Designing a nanobody against a DUF3846 domain-containing protein

A phenylalanine near the target's C terminus, in the middle of a run of three aromatic residues, was the most distinctive feature of this site. The target was a DUF3846 domain-containing protein from Eubacteriales.

Target sequence: MKKETTIKVLMVEPGEHPKEVTLDNNLDALQKAVSIGCEDQGLIEIIGLEDGICLLCNEEGKLLQLEGNRRVGDDIITGVFYILGEDGDGELTSLPQEAMDRYKERFGEPKRYTQSEIDKAMVMRFFYG

Starting nanobody: QVQLVESGGGLVQAGGSLRLSCAASGSSLIFIGMGWYRQAPGKQRDFLAVILISGYEDYADSVKGRFTISRDNAKNTAYLQMNSLKVEDTAVYYCAAKGDSRGNRLYWGQGTQVTVSS

Modelled complex:
Amino acid sequence: MKKETTIKVLMVEPGEHPKEVTLDNNLDALQKAVSIGCEDQGLIEIIGLEDGICLLCNEEGKLLQLEGNRRVGDDIITGVFYILGEDGDGELTSLPQEAMDRYKERFGEPKRYTQSEIDKAMVMRFFYG
Amino acid sequence: QVQLVESGGGLVQAGGSLRLSCAASGSSLIFIGMGWYRQAPGKQRDFLAVILISGYEDYADSVKGRFTISRDNAKNTAYLQMNSLKVEDTAVYYCAAKGDSRGNRLYWGQGTQVTVSS
């Protein structure tokens, strides 16, 4: 299947309501998208959420101590992240509209996290495990 | 290839002190956290202490007040200062470190023996 050159995704920023945005579907654009507010352009991390749906964030968000955004499972994601689609070949795709609506609701309430809350979550997840 | 190497273990009398070191080598990787664990024969590995890159520290209740974790980011090294040692502190002590990847895996050292005699 041909790779989509632009993709419609859900953008989730710390302290903001989620919104639909369009991203260019190439590495440079994705790296820029996760590096908003960062001194340098970061590396991307892709986290599977459910069949055909994943999360895109800054790989170094915790190392850079980016602002806590939302809790996802037993982790607190730091910095901006995006919810997007993934096909059976591992290519990133637009988020289907039904998923767009579900994740808008899931992340609808902005959250703020203290560094202490982020640290406690990291300890519980990685060191008590 | 990342390697964690513990040192500073040995034989010490009850009431004494030891300082363990854990040096990371083979990489310039910065760890988001480093921690210490111990395992006595026939027992499960127990969490002791952790220090995160933010400076946040956490301790198991059994060692709180007696053990202090610290790190030197420039040397990529963690330390465990152990005071008021008891015979029940006898174990192999392991260093662990977490890289910045999302995966839950820790890097582990090979361990250093600490033996506390009465």

All structures and outcomes here were computed, and nothing was measured at the bench. Residues are numbered sequentially along each chain, without an antibody numbering scheme.

That phenylalanine, F127, lay in a helical stretch from Q115 to Y128, which met the nanobody's framework, CDR2 and part of CDR3. CDR3 also reached the target's strands around E45 and D75. Each step below changed the nanobody and was compared with the reference, meaning the best design up to then.

Step 1 made I53F and S54T in CDR2. I53 had only grazed target L63, while S54 lay against target Q115 and hydrogen-bonded to D119. The pair was predicted to bind better and became the reference. F53 spread across target K62, L63 and Q65, and T54 kept the D119 bond while also resting against that residue. The ring probably covered surface that isoleucine missed, though either substitution could have contributed.

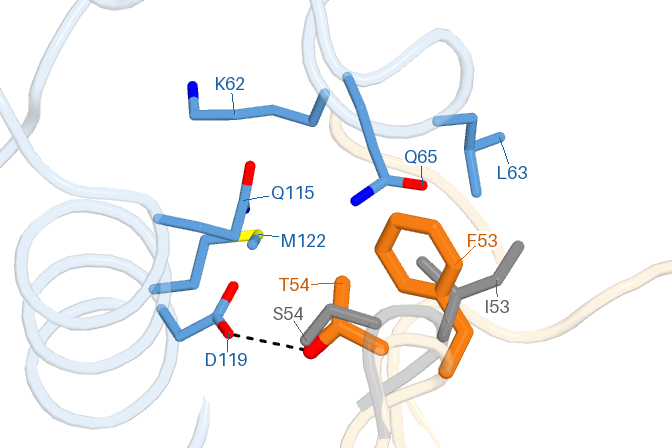
I53F and S54T near target K62, L63, Q65 and D119, with old side chains gray, new ones orange and target residues blue. These views use one predicted model apiece and draw its polar contacts as dashes; the text follows the consensus of the predictions, so the two can differ.

Step 2 combined G33A in CDR1 with V50Y in CDR2. G33 had just brushed target F127, and V50 sat against V123 and F127. Predicted binding was far worse, so both were dropped. The model gave no reliable arrangement of the complex, which left crowding around F127 as only a guess.

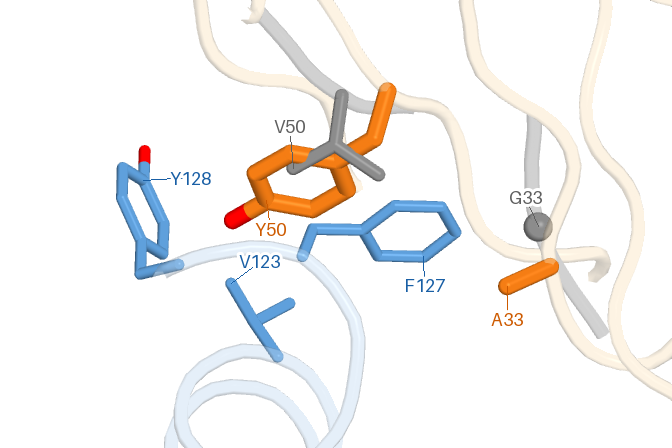
G33A and V50Y with target V123, F127 and Y128.

Step 3 paired F31L in CDR1 with R102Y in CDR3. F31 had no consistent contact, and R102 formed a salt bridge with target E59 in the reference. This design was predicted to bind better, and both substitutions were carried forward. L31 remained unengaged, but Y102 settled among target E45, I47, C57, K62 and I77 and hydrogen-bonded to the T78 backbone. Binder S101 also picked up target K62. Tyrosine seemed suited to this patch, offering a ring to its nonpolar parts and a polar group to the backbone, although it was not tested alone.

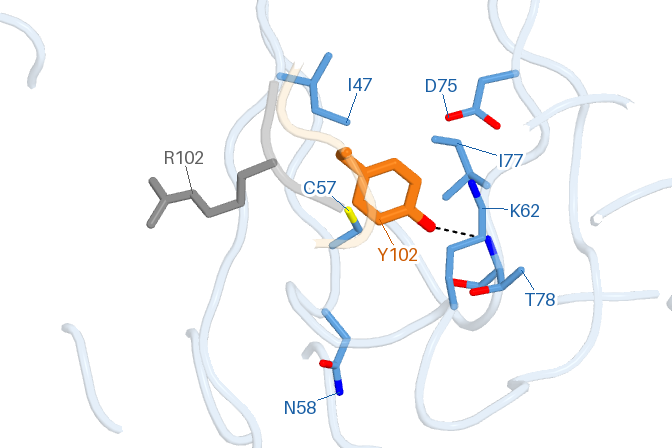
R102Y with target I47, C57, K62, I77 and T78.

Step 4 tried G33D, replacing the glycine at the edge of target F127. It was predicted to bind worse and was discarded. D33 pressed against target M122 and F127, while binder I32 lost target L63 and M122. A carboxylate was probably costly to bury between such hydrophobic side chains, and it may have displaced its neighbor.

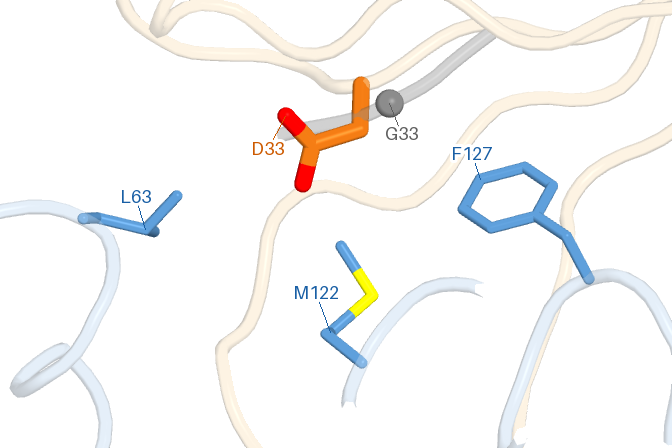
G33D with target L63, M122 and F127.

Step 5 was F53P, removing the ring that covered target K62, L63 and Q65. The prediction was for worse binding, so F53 stayed. Proline reached only L63. This single substitution suggested that the ring's wider coverage mattered, though proline could also have strained the loop.

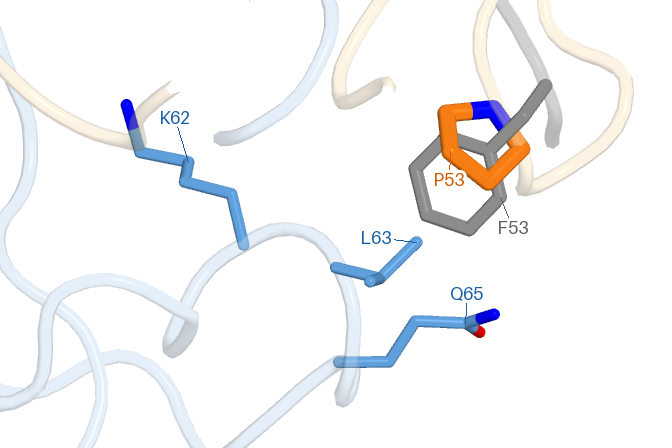
F53P with target K62, L63 and Q65.

Step 6 made F53I and Y102L, exchanging both the ring over target L63 and the tyrosine bonded to target T78. The result was predicted to bind far worse and was set aside. I53 hardly reached L63. L102 met target E45 and I47 but gave up C57, K62, I77 and the T78 bond, and binder S101 lost its bonds to the target backbone. Losses at both positions likely added up.

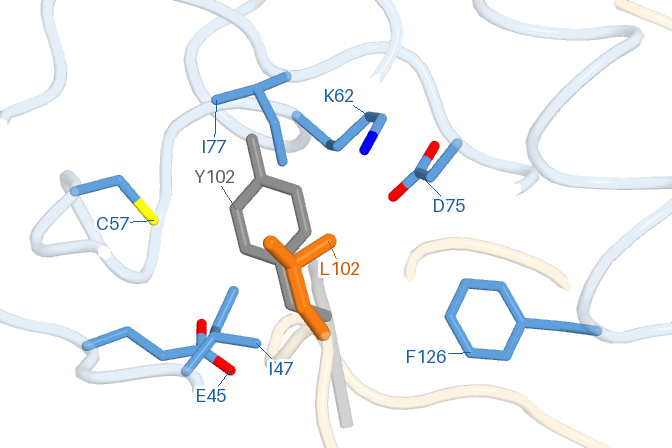
Y102L with target E45, I47, C57, K62 and I77.

Step 7 introduced K98R in CDR3, where lysine lay along target F126 and F127. Predicted binding was essentially unchanged, and lysine was retained. Arginine kept both contacts and added a hydrogen bond to the F126 backbone. However, binder N104 lost its bond to target R125 and binder L106 left F127, so the gains and losses may have cancelled.

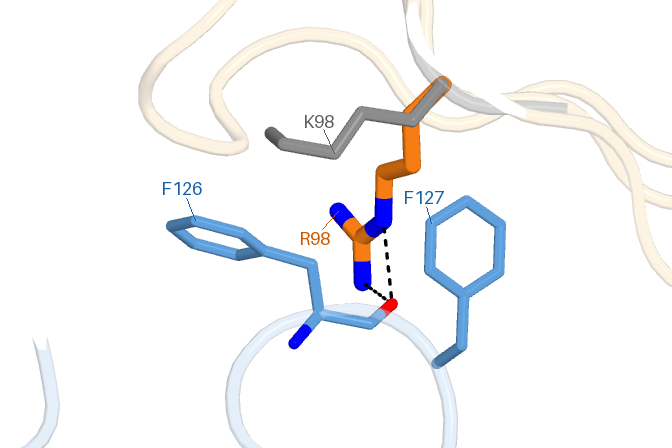
K98R with target F126 and F127.

Step 8 joined M34F in CDR1 to Y102Q. M34 had only skimmed target F127, while Y102 occupied the patch around target C57 and T78. The variant was predicted to bind about as well as the reference, which stayed in place. F34 remained marginal. Q102 kept contact with C57 and K62 and hydrogen-bonded to target E45, N58, E59, K62 and T78. A polar network could apparently stand in for the ring here.

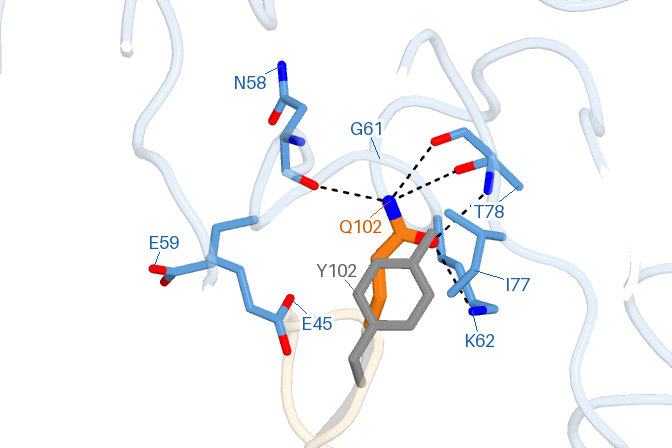
Y102Q with target E45, N58, E59, K62 and T78.

Step 9 made G35H in CDR1 together with K98W. G35 had been at the fringe of target F127, and K98 touched both F126 and F127. Binding was predicted to be far worse, and neither was kept. H35 found no lasting partner, and W98 met only F126. Binder Y37 lost its bond to the F127 backbone, and binder F47 and D58 let go of target Y128. The added bulk probably pushed the target's aromatic stretch away from the framework.

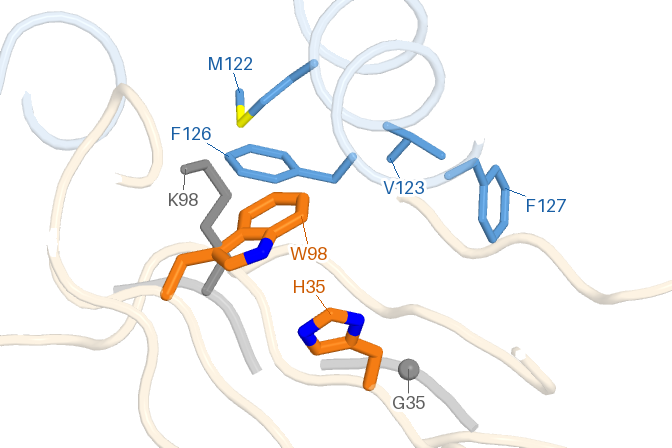
G35H and K98W with target M122, V123, F126 and F127.

Step 10 was D100P, at a CDR3 aspartate without a stable contact in the reference. It was predicted to bind better and became the new reference. P100 rested against target E60. Binder S101 exchanged its backbone bonds for contact with target E59, and the backbone of binder Y102 gained a bond to target E45. Replacing a negative charge near two glutamates with a compact nonpolar group was a plausible reason.

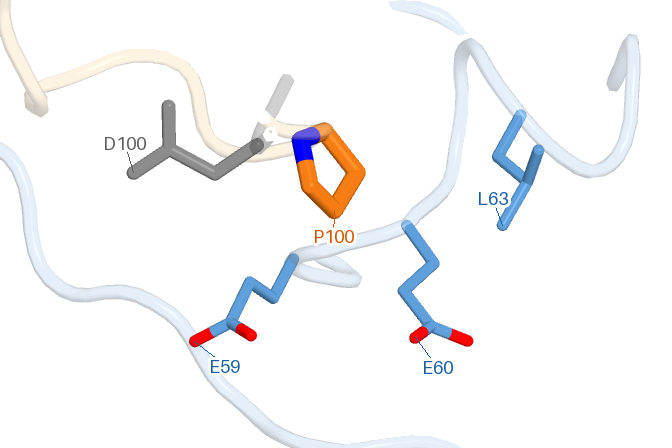
D100P with target E59, E60 and L63.

Step 11 combined G33V with Y59F in CDR2, at residues that had lightly touched target F127 and Y128, respectively. Worse binding was predicted, and the reference held. F59 made no steady contact. V33 met target F126, as did binder Y37, F47 and V50, while Y37 lost its hold on F127. This looked like a shift of the aromatic stretch to accommodate valine, although Y59F could not be ruled out.

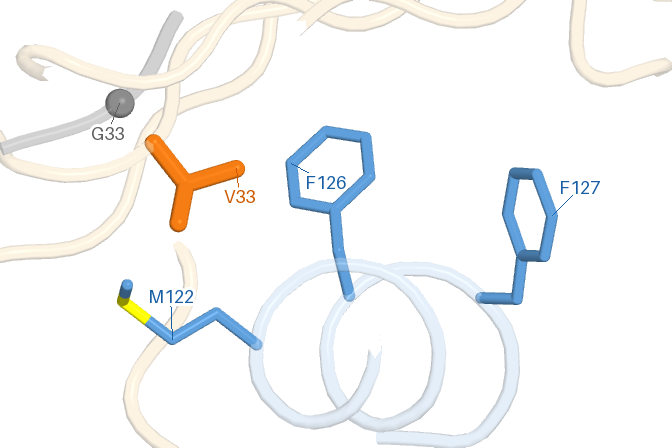
G33V with target M122, F126 and F127.

Step 12 made P100N and L106I in CDR3. P100 had leaned on target E60, and L106 on target F126 and F127. The pair was predicted to bind worse and was dropped. N100 had no regular partner, and I106 scarcely reached F126. Both positions lost contact, so either could have been responsible.

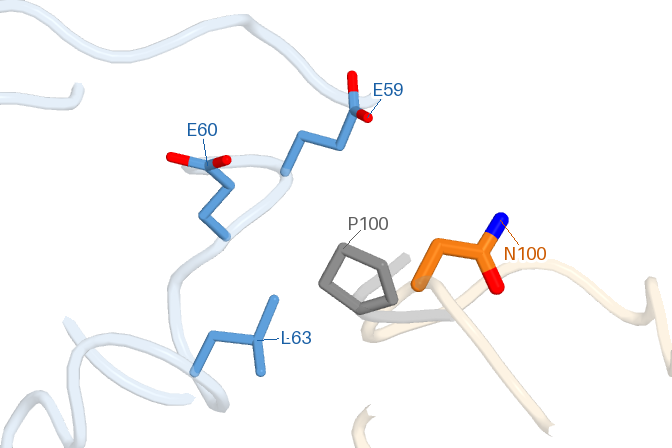
P100N with target E59, E60 and L63.

Step 13 paired Y102R with L106W. Y102 had spanned the target's strands, bonding to T78, while L106 adjoined target F126 and F127. This variant was predicted to bind far worse and went no further. W106 still met both phenylalanines. R102 formed a salt bridge with target D75, but lost C57, I77 and T78 and put its positive charge near target K62. That trade was likely unfavorable, and the bulky tryptophan may have added to the cost.

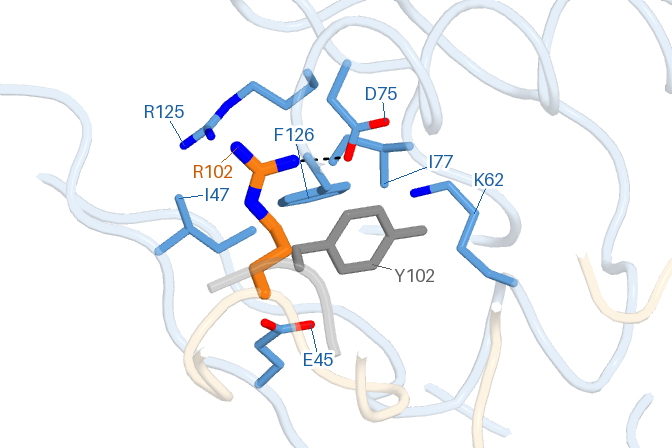
Y102R with target E45, I47, K62, D75 and F126.

Step 14 tried Y56R in CDR2, where the ring lay across target D119, K120 and V123. Predicted binding worsened, so tyrosine remained. Arginine gained a hydrogen bond to target S116 but lost V123, and binder D58 lost its bond to target Y128. A flat ring apparently fitted this helix face better than a flexible, charged chain.

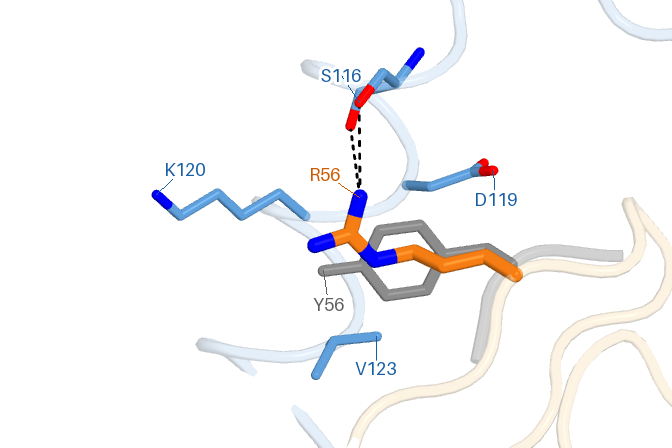
Y56R with target S116, D119, K120 and V123.

Step 15 was P100V, at the proline touching target E60. It made no appreciable difference to predicted binding, and proline stayed. Valine reached target E60 and L63, which suggested that a small nonpolar side chain mattered more here than proline's rigidity.

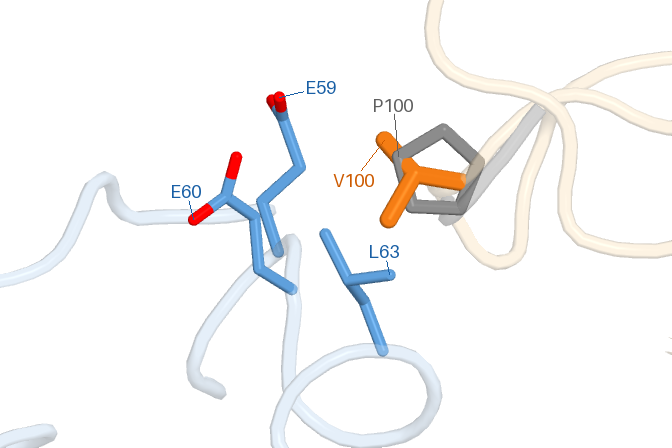
P100V with target E59, E60 and L63.

Step 16 made Y59W, enlarging a residue that only grazed target Y128. Predicted binding stayed level, and the substitution was not adopted. Tryptophan was just as peripheral, so its extra surface presumably went unused.

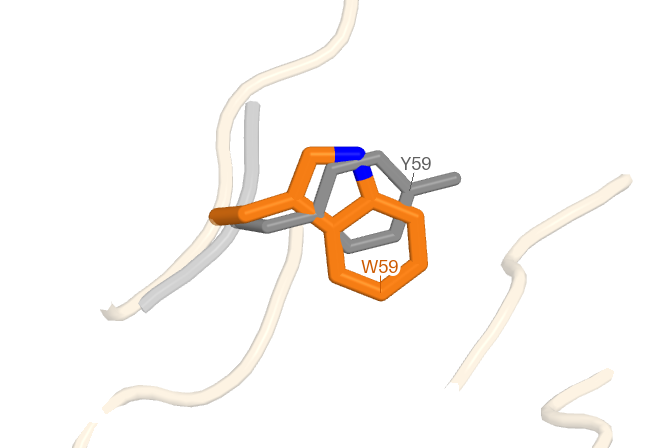
Y59W, with no target residue close enough to be drawn.

Step 17 combined I30R in CDR1 with Y102R. I30 had rested on target L63, and Y102 had filled the patch beside target C57 and T78. The design was predicted to bind worse, leaving the reference unchanged. R30 kept L63 and formed a salt bridge with target E60. R102 again paired with target D75 while losing C57, K62 and T78. The salt bridges probably failed to repay the loss of tyrosine's fit, though the two substitutions were not separated.

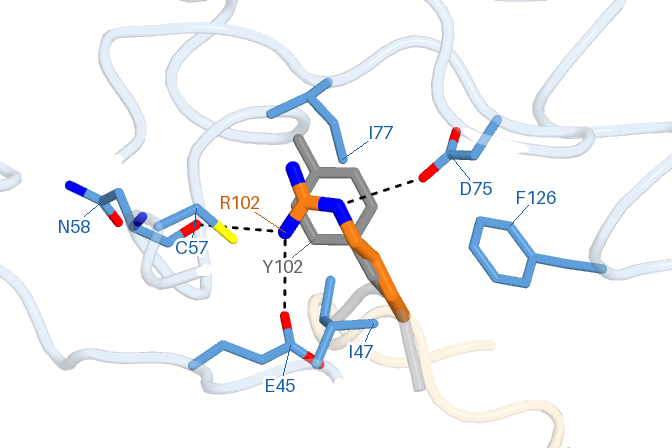
Y102R with target E45, I47, C57, D75, I77 and F126.

The best design overall was the one from step 10, carrying F31L, I53F, S54T, D100P and R102Y. It was predicted to bind far better than the starting nanobody, and its interface was modelled with confidence.

Final sequence: QVQLVESGGGLVQAGGSLRLSCAASGSSLILIGMGWYRQAPGKQRDFLAVILFTGYEDYADSVKGRFTISRDNAKNTAYLQMNSLKVEDTAVYYCAAKGPSYGNRLYWGQGTQVTVSS

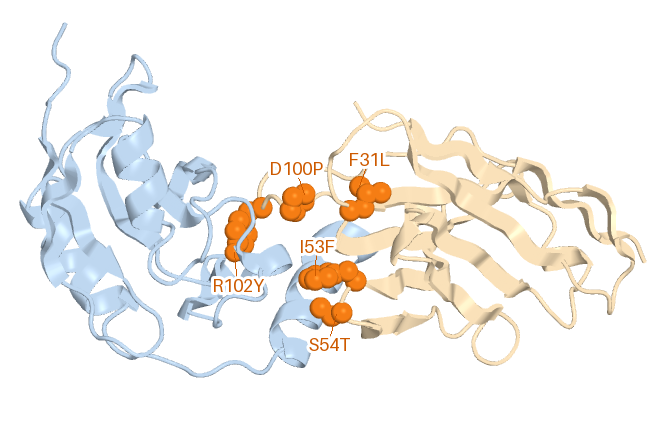
The final complex, with the target pale blue, the binder pale orange and side chains that differ from the start as orange spheres.

Along the target's C-terminal helix, the predictions favored a close, largely hydrophobic fit. Binder V50, L52 and an aromatic residue at 56 covered target V123, and T54 bonded to target D119. Binder Y37, F47, D58, L106 and a lysine or arginine at 98 held target F126 to Y128. Glycine was favored at binder positions 33 and 35, since every design with a side chain there fared worse, although only G33D was tested alone.

Across the rest of the site, the predictions favored phenylalanine at binder position 53 and a compact nonpolar residue, proline or valine, at 100. At 102 they favored tyrosine or glutamine, which could lie against target C57 and K62 while hydrogen-bonding to T78. They argued against adding bulk or burying an acid beside target F127, and against trading well-fitted rings for arginine, even where it offered a new salt bridge or hydrogen bond.